User: A protein surface that mixes lysines and glutamines with methionines and prolines poses a chemical problem: a binder has to cover the greasy patches while leaving the polar groups with partners or water. My target, kinase-associated protein B from Bacillales, has such a site.

Target sequence: MAELQVGEVVTGIYKTGKYIGEITEIRPQHYLVRVLAVIKHPMQGDLHSPKDADVLIFHERRALSFREQANIPKQMVKPFENEVPEYMESLKEAVAKMKTELAETASEWAEMSIKAMESLEKDYKF

Starting minibinder, 66 residues: GREETEELIEELIEEIGGDELSEEEKAQLRRLRDELFNNFAKNEDEYWDVMYWIYERMMRMLAAKR

How do they fit together?

Advisor: The binder's helix 1 lies against target Q29, P73 and Q75, while helix 3 spans a surface that includes target I13, K40, L47 and M76. All structures and binding effects here are predicted from modelled interfaces, not measured.

User: Does the double replacement D45->F + E56->D in the binder favour or disfavour binding?

Advisor: It is predicted to disfavour binding strongly. In helix 3, D45 rests against target K40, and E56 grazes target L47 and H48. The mutant has no reliable docked arrangement. Losing an acid beside a lysine may hurt, but the two effects cannot be separated. The starting design remains the incumbent, the best so far and the basis for the next mutant.

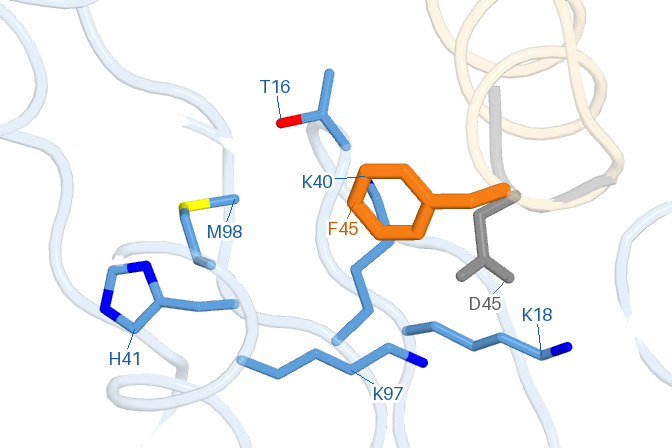
D45->F is laid onto the earlier pose near target K40 and K97, with the old side chain gray, the new one orange and target residues blue. These views use one predicted model apiece and draw its polar contacts as dashes; the discussion ignores those that don't recur across predictions.

User: Evaluate Y52->F against the incumbent.

Advisor: It probably matches the incumbent, which stays. Either ring at this helix 3 position meets target K15 and L47, with phenylalanine exchanging target Y14 for T16. The hydroxyl appears dispensable.

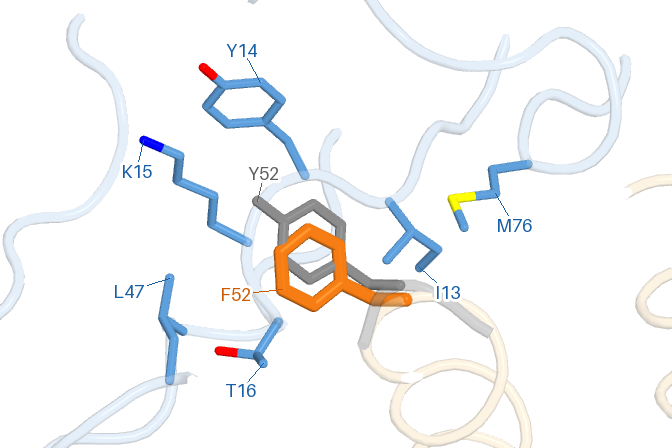
Y52->F is shown with target Y14, K15, T16 and L47.

User: Would dropping M51->F from the panel mean missing a better binder?

Advisor: No, drop it; predicted binding declines. M51 in helix 3 lies against target Q75 and M76, and the mutant cannot be placed with confidence. A rigid ring may fit poorly where a flexible chain can adapt.

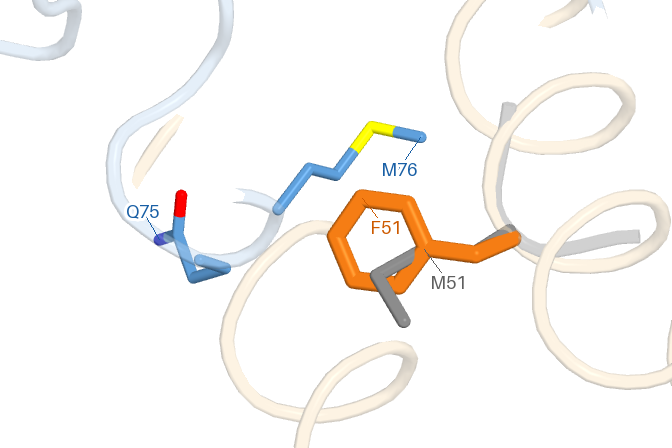
M51->F appears beside target Q75 and M76.

User: Is R60->E expected to keep, gain or lose binding?

Advisor: It is expected to keep it, and the incumbent stands. Both side chains on helix 3 touch target H48 and hydrogen-bond to it. Histidine can donate or accept such bonds, which may explain why reversing the charge is tolerated.

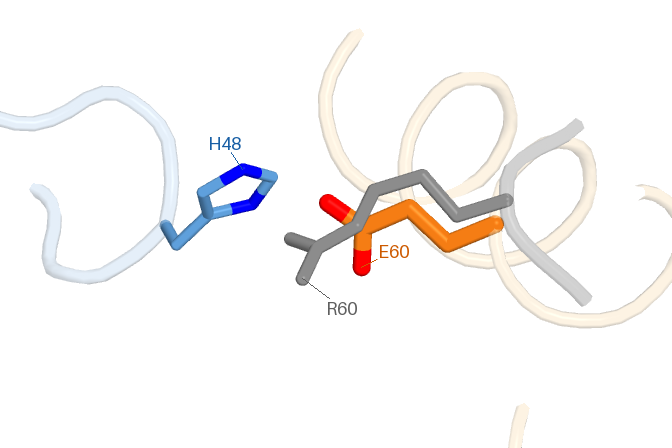
R60->E is drawn with target H48.

User: How does M51->Y affect recognition of the target?

Advisor: Predicted recognition suffers badly. No dependable pose emerges to replace methionine's fit against target Q75 and M76. As with phenylalanine, the ring may be the wrong shape, and burying a hydroxyl could add to the cost.

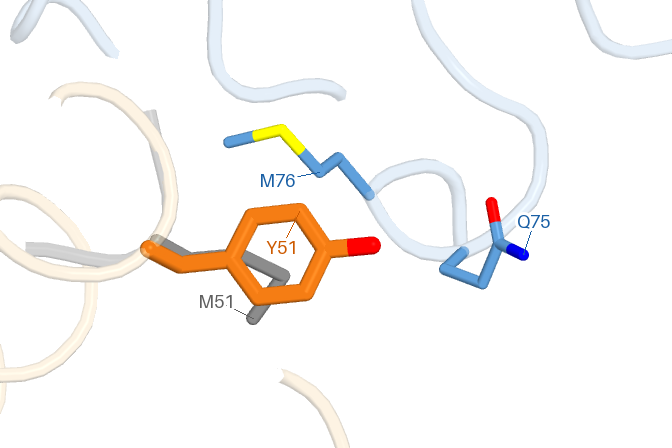
M51->Y is shown near target Q75 and M76.

User: Should L12->M be considered a gain-of-binding mutant?

Advisor: Yes, it is predicted to gain binding, and it becomes the incumbent. L12 in helix 1 contacts target P73 and Q75, whereas methionine contacts Q75 and M76. Its longer, unbranched chain plausibly helps by reaching the target's nonpolar methionine.

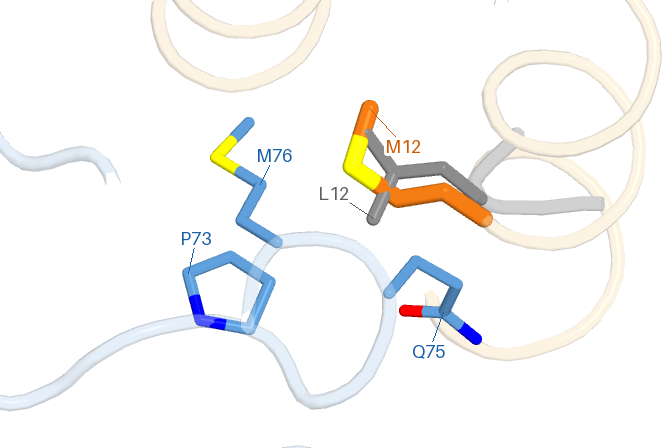
L12->M appears with target P73, Q75 and M76.

User: Comment on whether E15->Y favours or disfavours binding.

Advisor: It disfavours modelled binding, so E15 stays. This helix 1 glutamate hydrogen-bonds to target Q75 and, through its own backbone, to target Q29. Tyrosine keeps the backbone bond, leans on Q29 and bonds to the backbone of target P28, but loses the Q75 bond. The new contacts apparently fail to repay that loss or the added bulk.

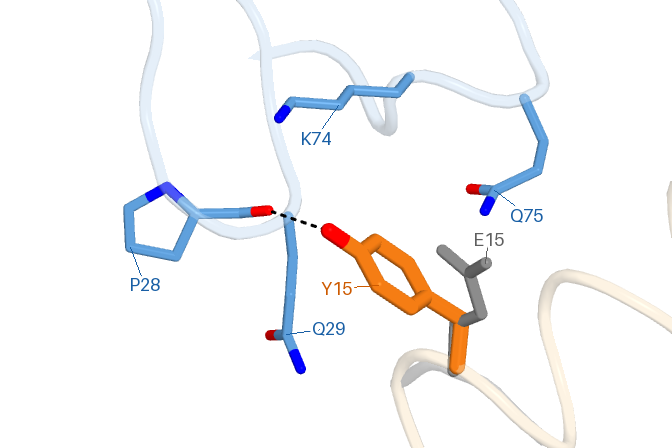
E15->Y is drawn among target P28, Q29 and Q75.

User: How does Y55->V compare with the incumbent?

Advisor: It probably underperforms by a wide margin. Y55 in helix 3 hydrogen-bonds to target H30 and lays its ring against target P73 and M76. Valine has neither the hydroxyl nor the reach, which likely explains why no convincing complex forms in the model.

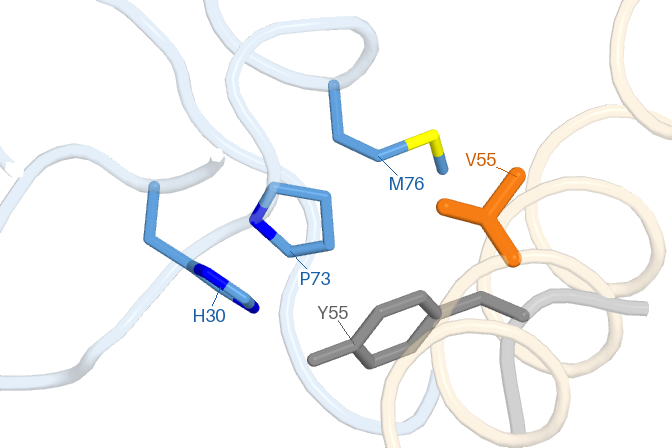
Y55->V is shown with target H30, P73 and M76.

User: If I leave out I16->S, do I miss a better binder?

Advisor: No, computed binding falls steeply. I16 in helix 1 sits against target Q29, while the serine mutant finds no trustworthy placement. A small polar group presumably cannot replace isoleucine's nonpolar packing, whether against the target or within the binder.

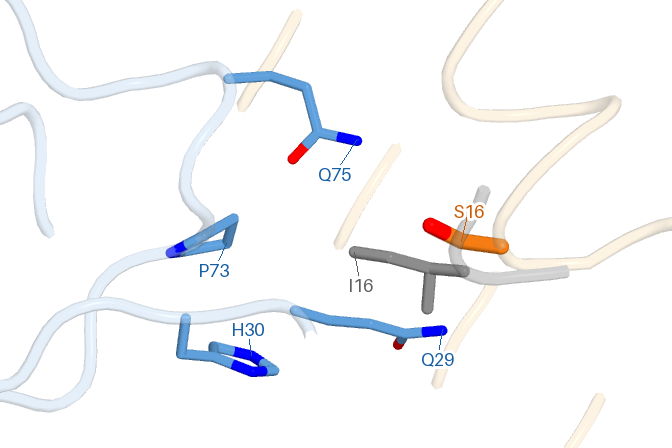
I16->S appears near target Q29, H30 and P73.

User: Should I expect I16->N to keep, gain or lose binding?

Advisor: It is predicted to lose binding, so I16 remains. Asparagine only brushes target Q29 and Q75, and binder M12 loses its contact with target M76. Both polar replacements suggest that a hydrophobic residue here helps seat helix 1.

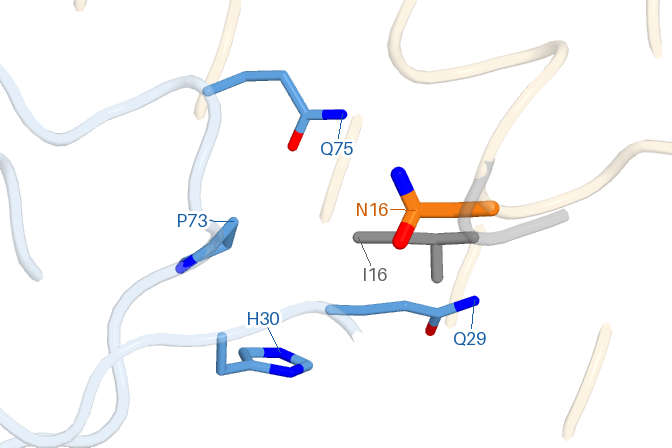
I16->N is drawn with target Q29 and Q75.

User: Help me understand the effect of M51->W on recognition.

Advisor: Recognition suffers severely in the prediction. Methionine fits against target Q75 and M76, but tryptophan leaves the binder without a credible pose. With all three aromatics faring worse, the likely reason is a space unsuited to broad, rigid rings.

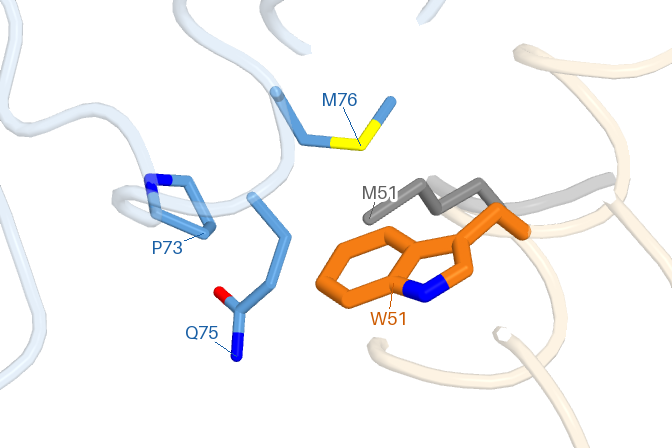
M51->W is shown beside target P73, Q75 and M76.

User: Does Y52->W count as a gain-of-binding replacement?

Advisor: Yes, computed binding improves, and W52 joins M12 in the incumbent. Tyrosine touches target K15 and L47; tryptophan touches target Y14, K15 and M76. The larger ring seems to bridge separate stretches of the target, outweighing a lost contact between binder E56 and target H48.

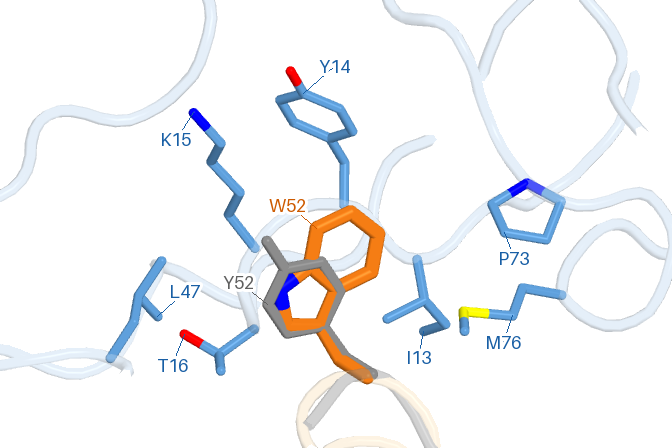
Y52->W appears among target Y14, K15, L47 and M76.

User: Is W53->I favourable or unfavourable for binding?

Advisor: It is predicted to be favourable and is carried forward. W53 in helix 3 contacts target T16, M43, L47 and P50, and hydrogen-bonds to the L47 backbone. Isoleucine retains only the P50 contact, so the contacts do not explain the improvement.

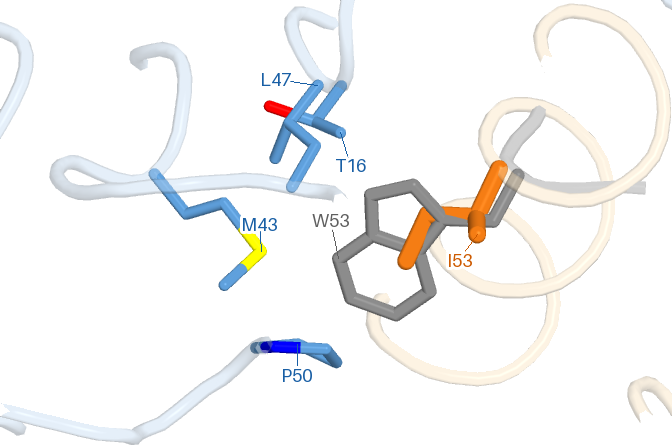
W53->I is drawn with target T16, M43, L47 and P50.

User: Evaluate M12->E + L36->R against the incumbent.

Advisor: It probably falls far short. M12 nestles against target Q75 and M76, while L36 in helix 2 scarcely reaches target P50. The mutant's placement is uncertain. Putting charges at these nonpolar positions could disturb the interface or the binder's fold, and neither replacement can be blamed alone.

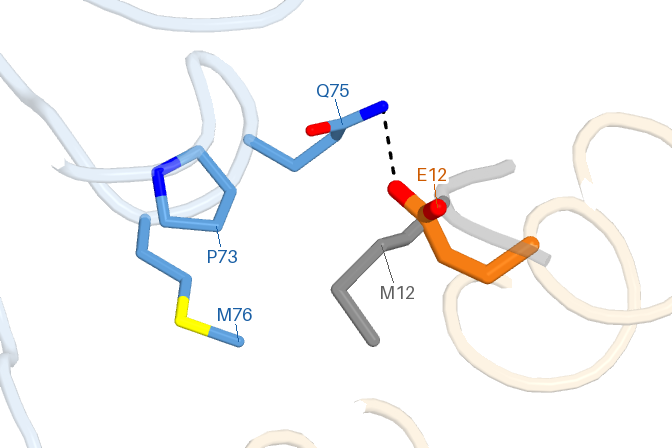
M12->E is shown near target P73, Q75 and M76.

User: Would omitting W52->Q cost me a better binder?

Advisor: No, predicted binding drops sharply. In the incumbent, W52 covers target I13, Y14, K15, T16 and M76. Glutamine bonds to the K15 backbone but gives up I13 and Y14, and binder W48 loses target M76. Binder E15 gains a hydrogen bond to target Q75, and binder E56 a contact with target L47, yet these apparently cannot replace a broad aromatic face.

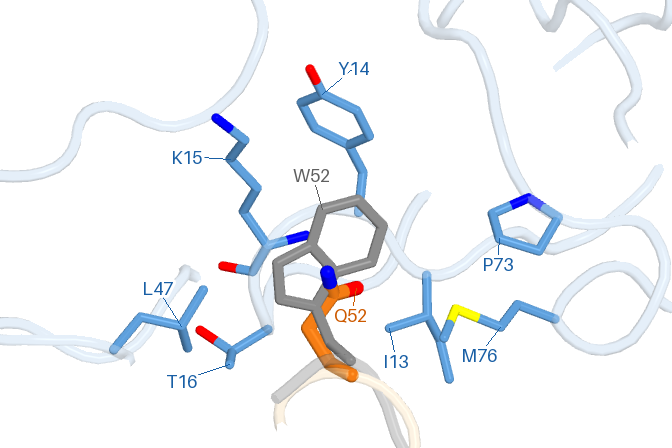
W52->Q appears with target I13, Y14, K15, T16 and M76.

User: Is R57->M likely to keep, gain or lose binding?

Advisor: It is expected to keep it, leaving the incumbent unchanged. Arginine and methionine both merely skim target H48 from helix 3, so the charge seems to contribute little.

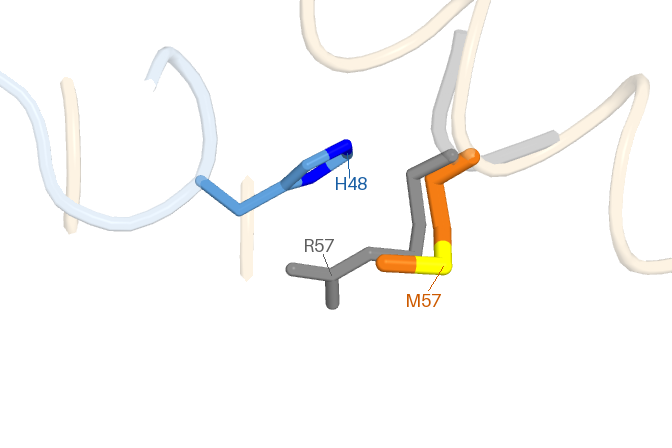
R57->M is drawn beside target H48.

User: What does E15->A + W48->E do to recognition?

Advisor: Predicted recognition improves, and both replacements enter the incumbent. In helix 3, W48 lies against target I13, M76 and K78; glutamate keeps I13 and forms a salt bridge with target K18. A15 loses E15's backbone bond to target Q29 and makes only glancing contact, while binder M12 gains target P73. The new charge pair is a plausible cause, but neither replacement is tested alone.

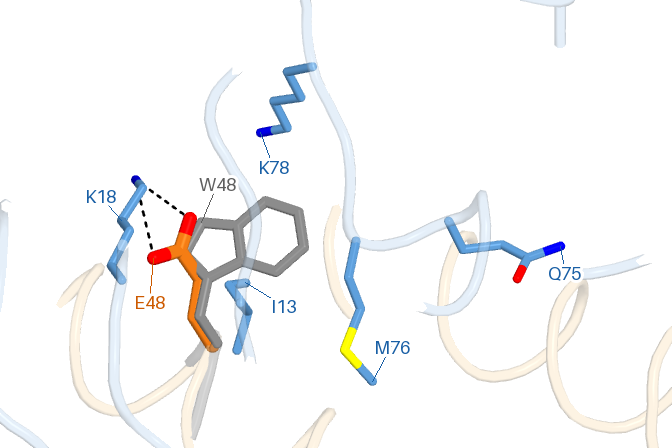
W48->E is shown among target I13, K18, M76 and K78.

User: Should R57->A be considered a gain-of-binding mutant?

Advisor: No, the modelled effect is neutral, so R57 stays. Its faint touch on target H48 gives way to no lasting contact, again suggesting a peripheral position.

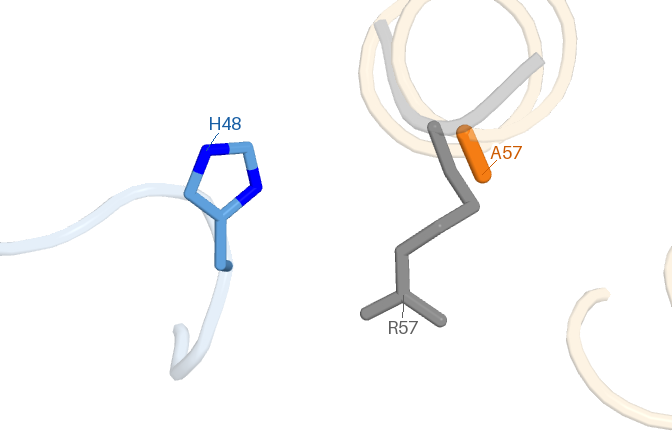
R57->A appears with target H48.

User: Does L8->M + M12->L favour or disfavour binding?

Advisor: It is predicted to disfavour binding and is not kept. In helix 1, position 8 trades target Q75 for K78, while L12 holds target P73 and Q75 but loses M76. Binder D45 also gains a salt bridge with target K97. The decline fits the earlier preference for methionine at 12, although the replacement at 8 may contribute.

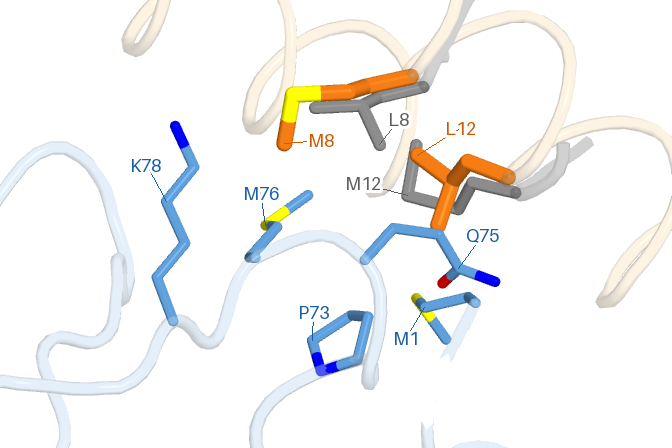
L8->M + M12->L is drawn with target P73, Q75, M76 and K78.

User: Which design is best overall?

Advisor: The one carrying L12->M + E15->A + W48->E + Y52->W + W53->I. It has a confidently modelled interface and is predicted to bind far better than the start.

Final sequence: GREETEELIEEMIEAIGGDELSEEEKAQLRRLRDELFNNFAKNEDEYEDVMWIIYERMMRMLAAKR

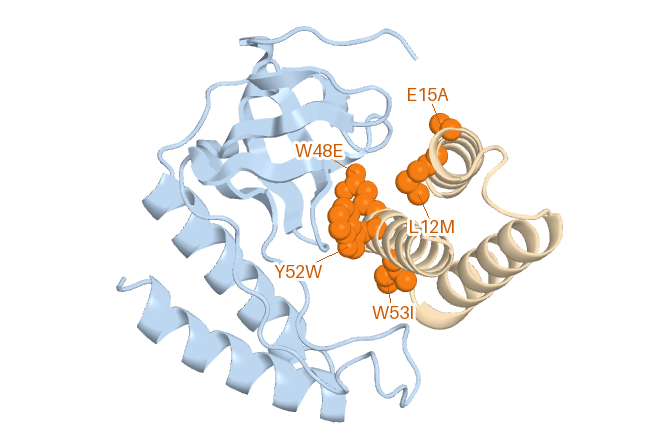
The whole final complex shows the target in pale blue, the binder in pale orange and the side chains that differ from the start as orange spheres.

User: What does this target want from a binder?

Advisor: The predictions favour closely fitted nonpolar packing around target P73, Q75 and M76. On the binder, that means flexible methionines at 12 and 51, and a tyrosine at 55 that also hydrogen-bonds to target H30. They favour a broad aromatic at 52, with tryptophan spanning target I13 through T16 and M76, and hydrophobic I16 against target Q29. Isoleucine is preferred to tryptophan at 53, for reasons that remain unclear.

Around this core, binder acids meet target lysines: E48 pairs with K18 and D49 with K40, though neither pair's contribution is isolated. Binder positions 57 and 60 tolerate the replacements tried.

The predictions argue against aromatic rings at binder position 51, small polar residues at 16, glutamine at 52, valine at 55 and tyrosine at 15. More tentatively, since the evidence comes from double mutants, they argue against charges at 12 and 36, and against trading the acid at 45 for a ring.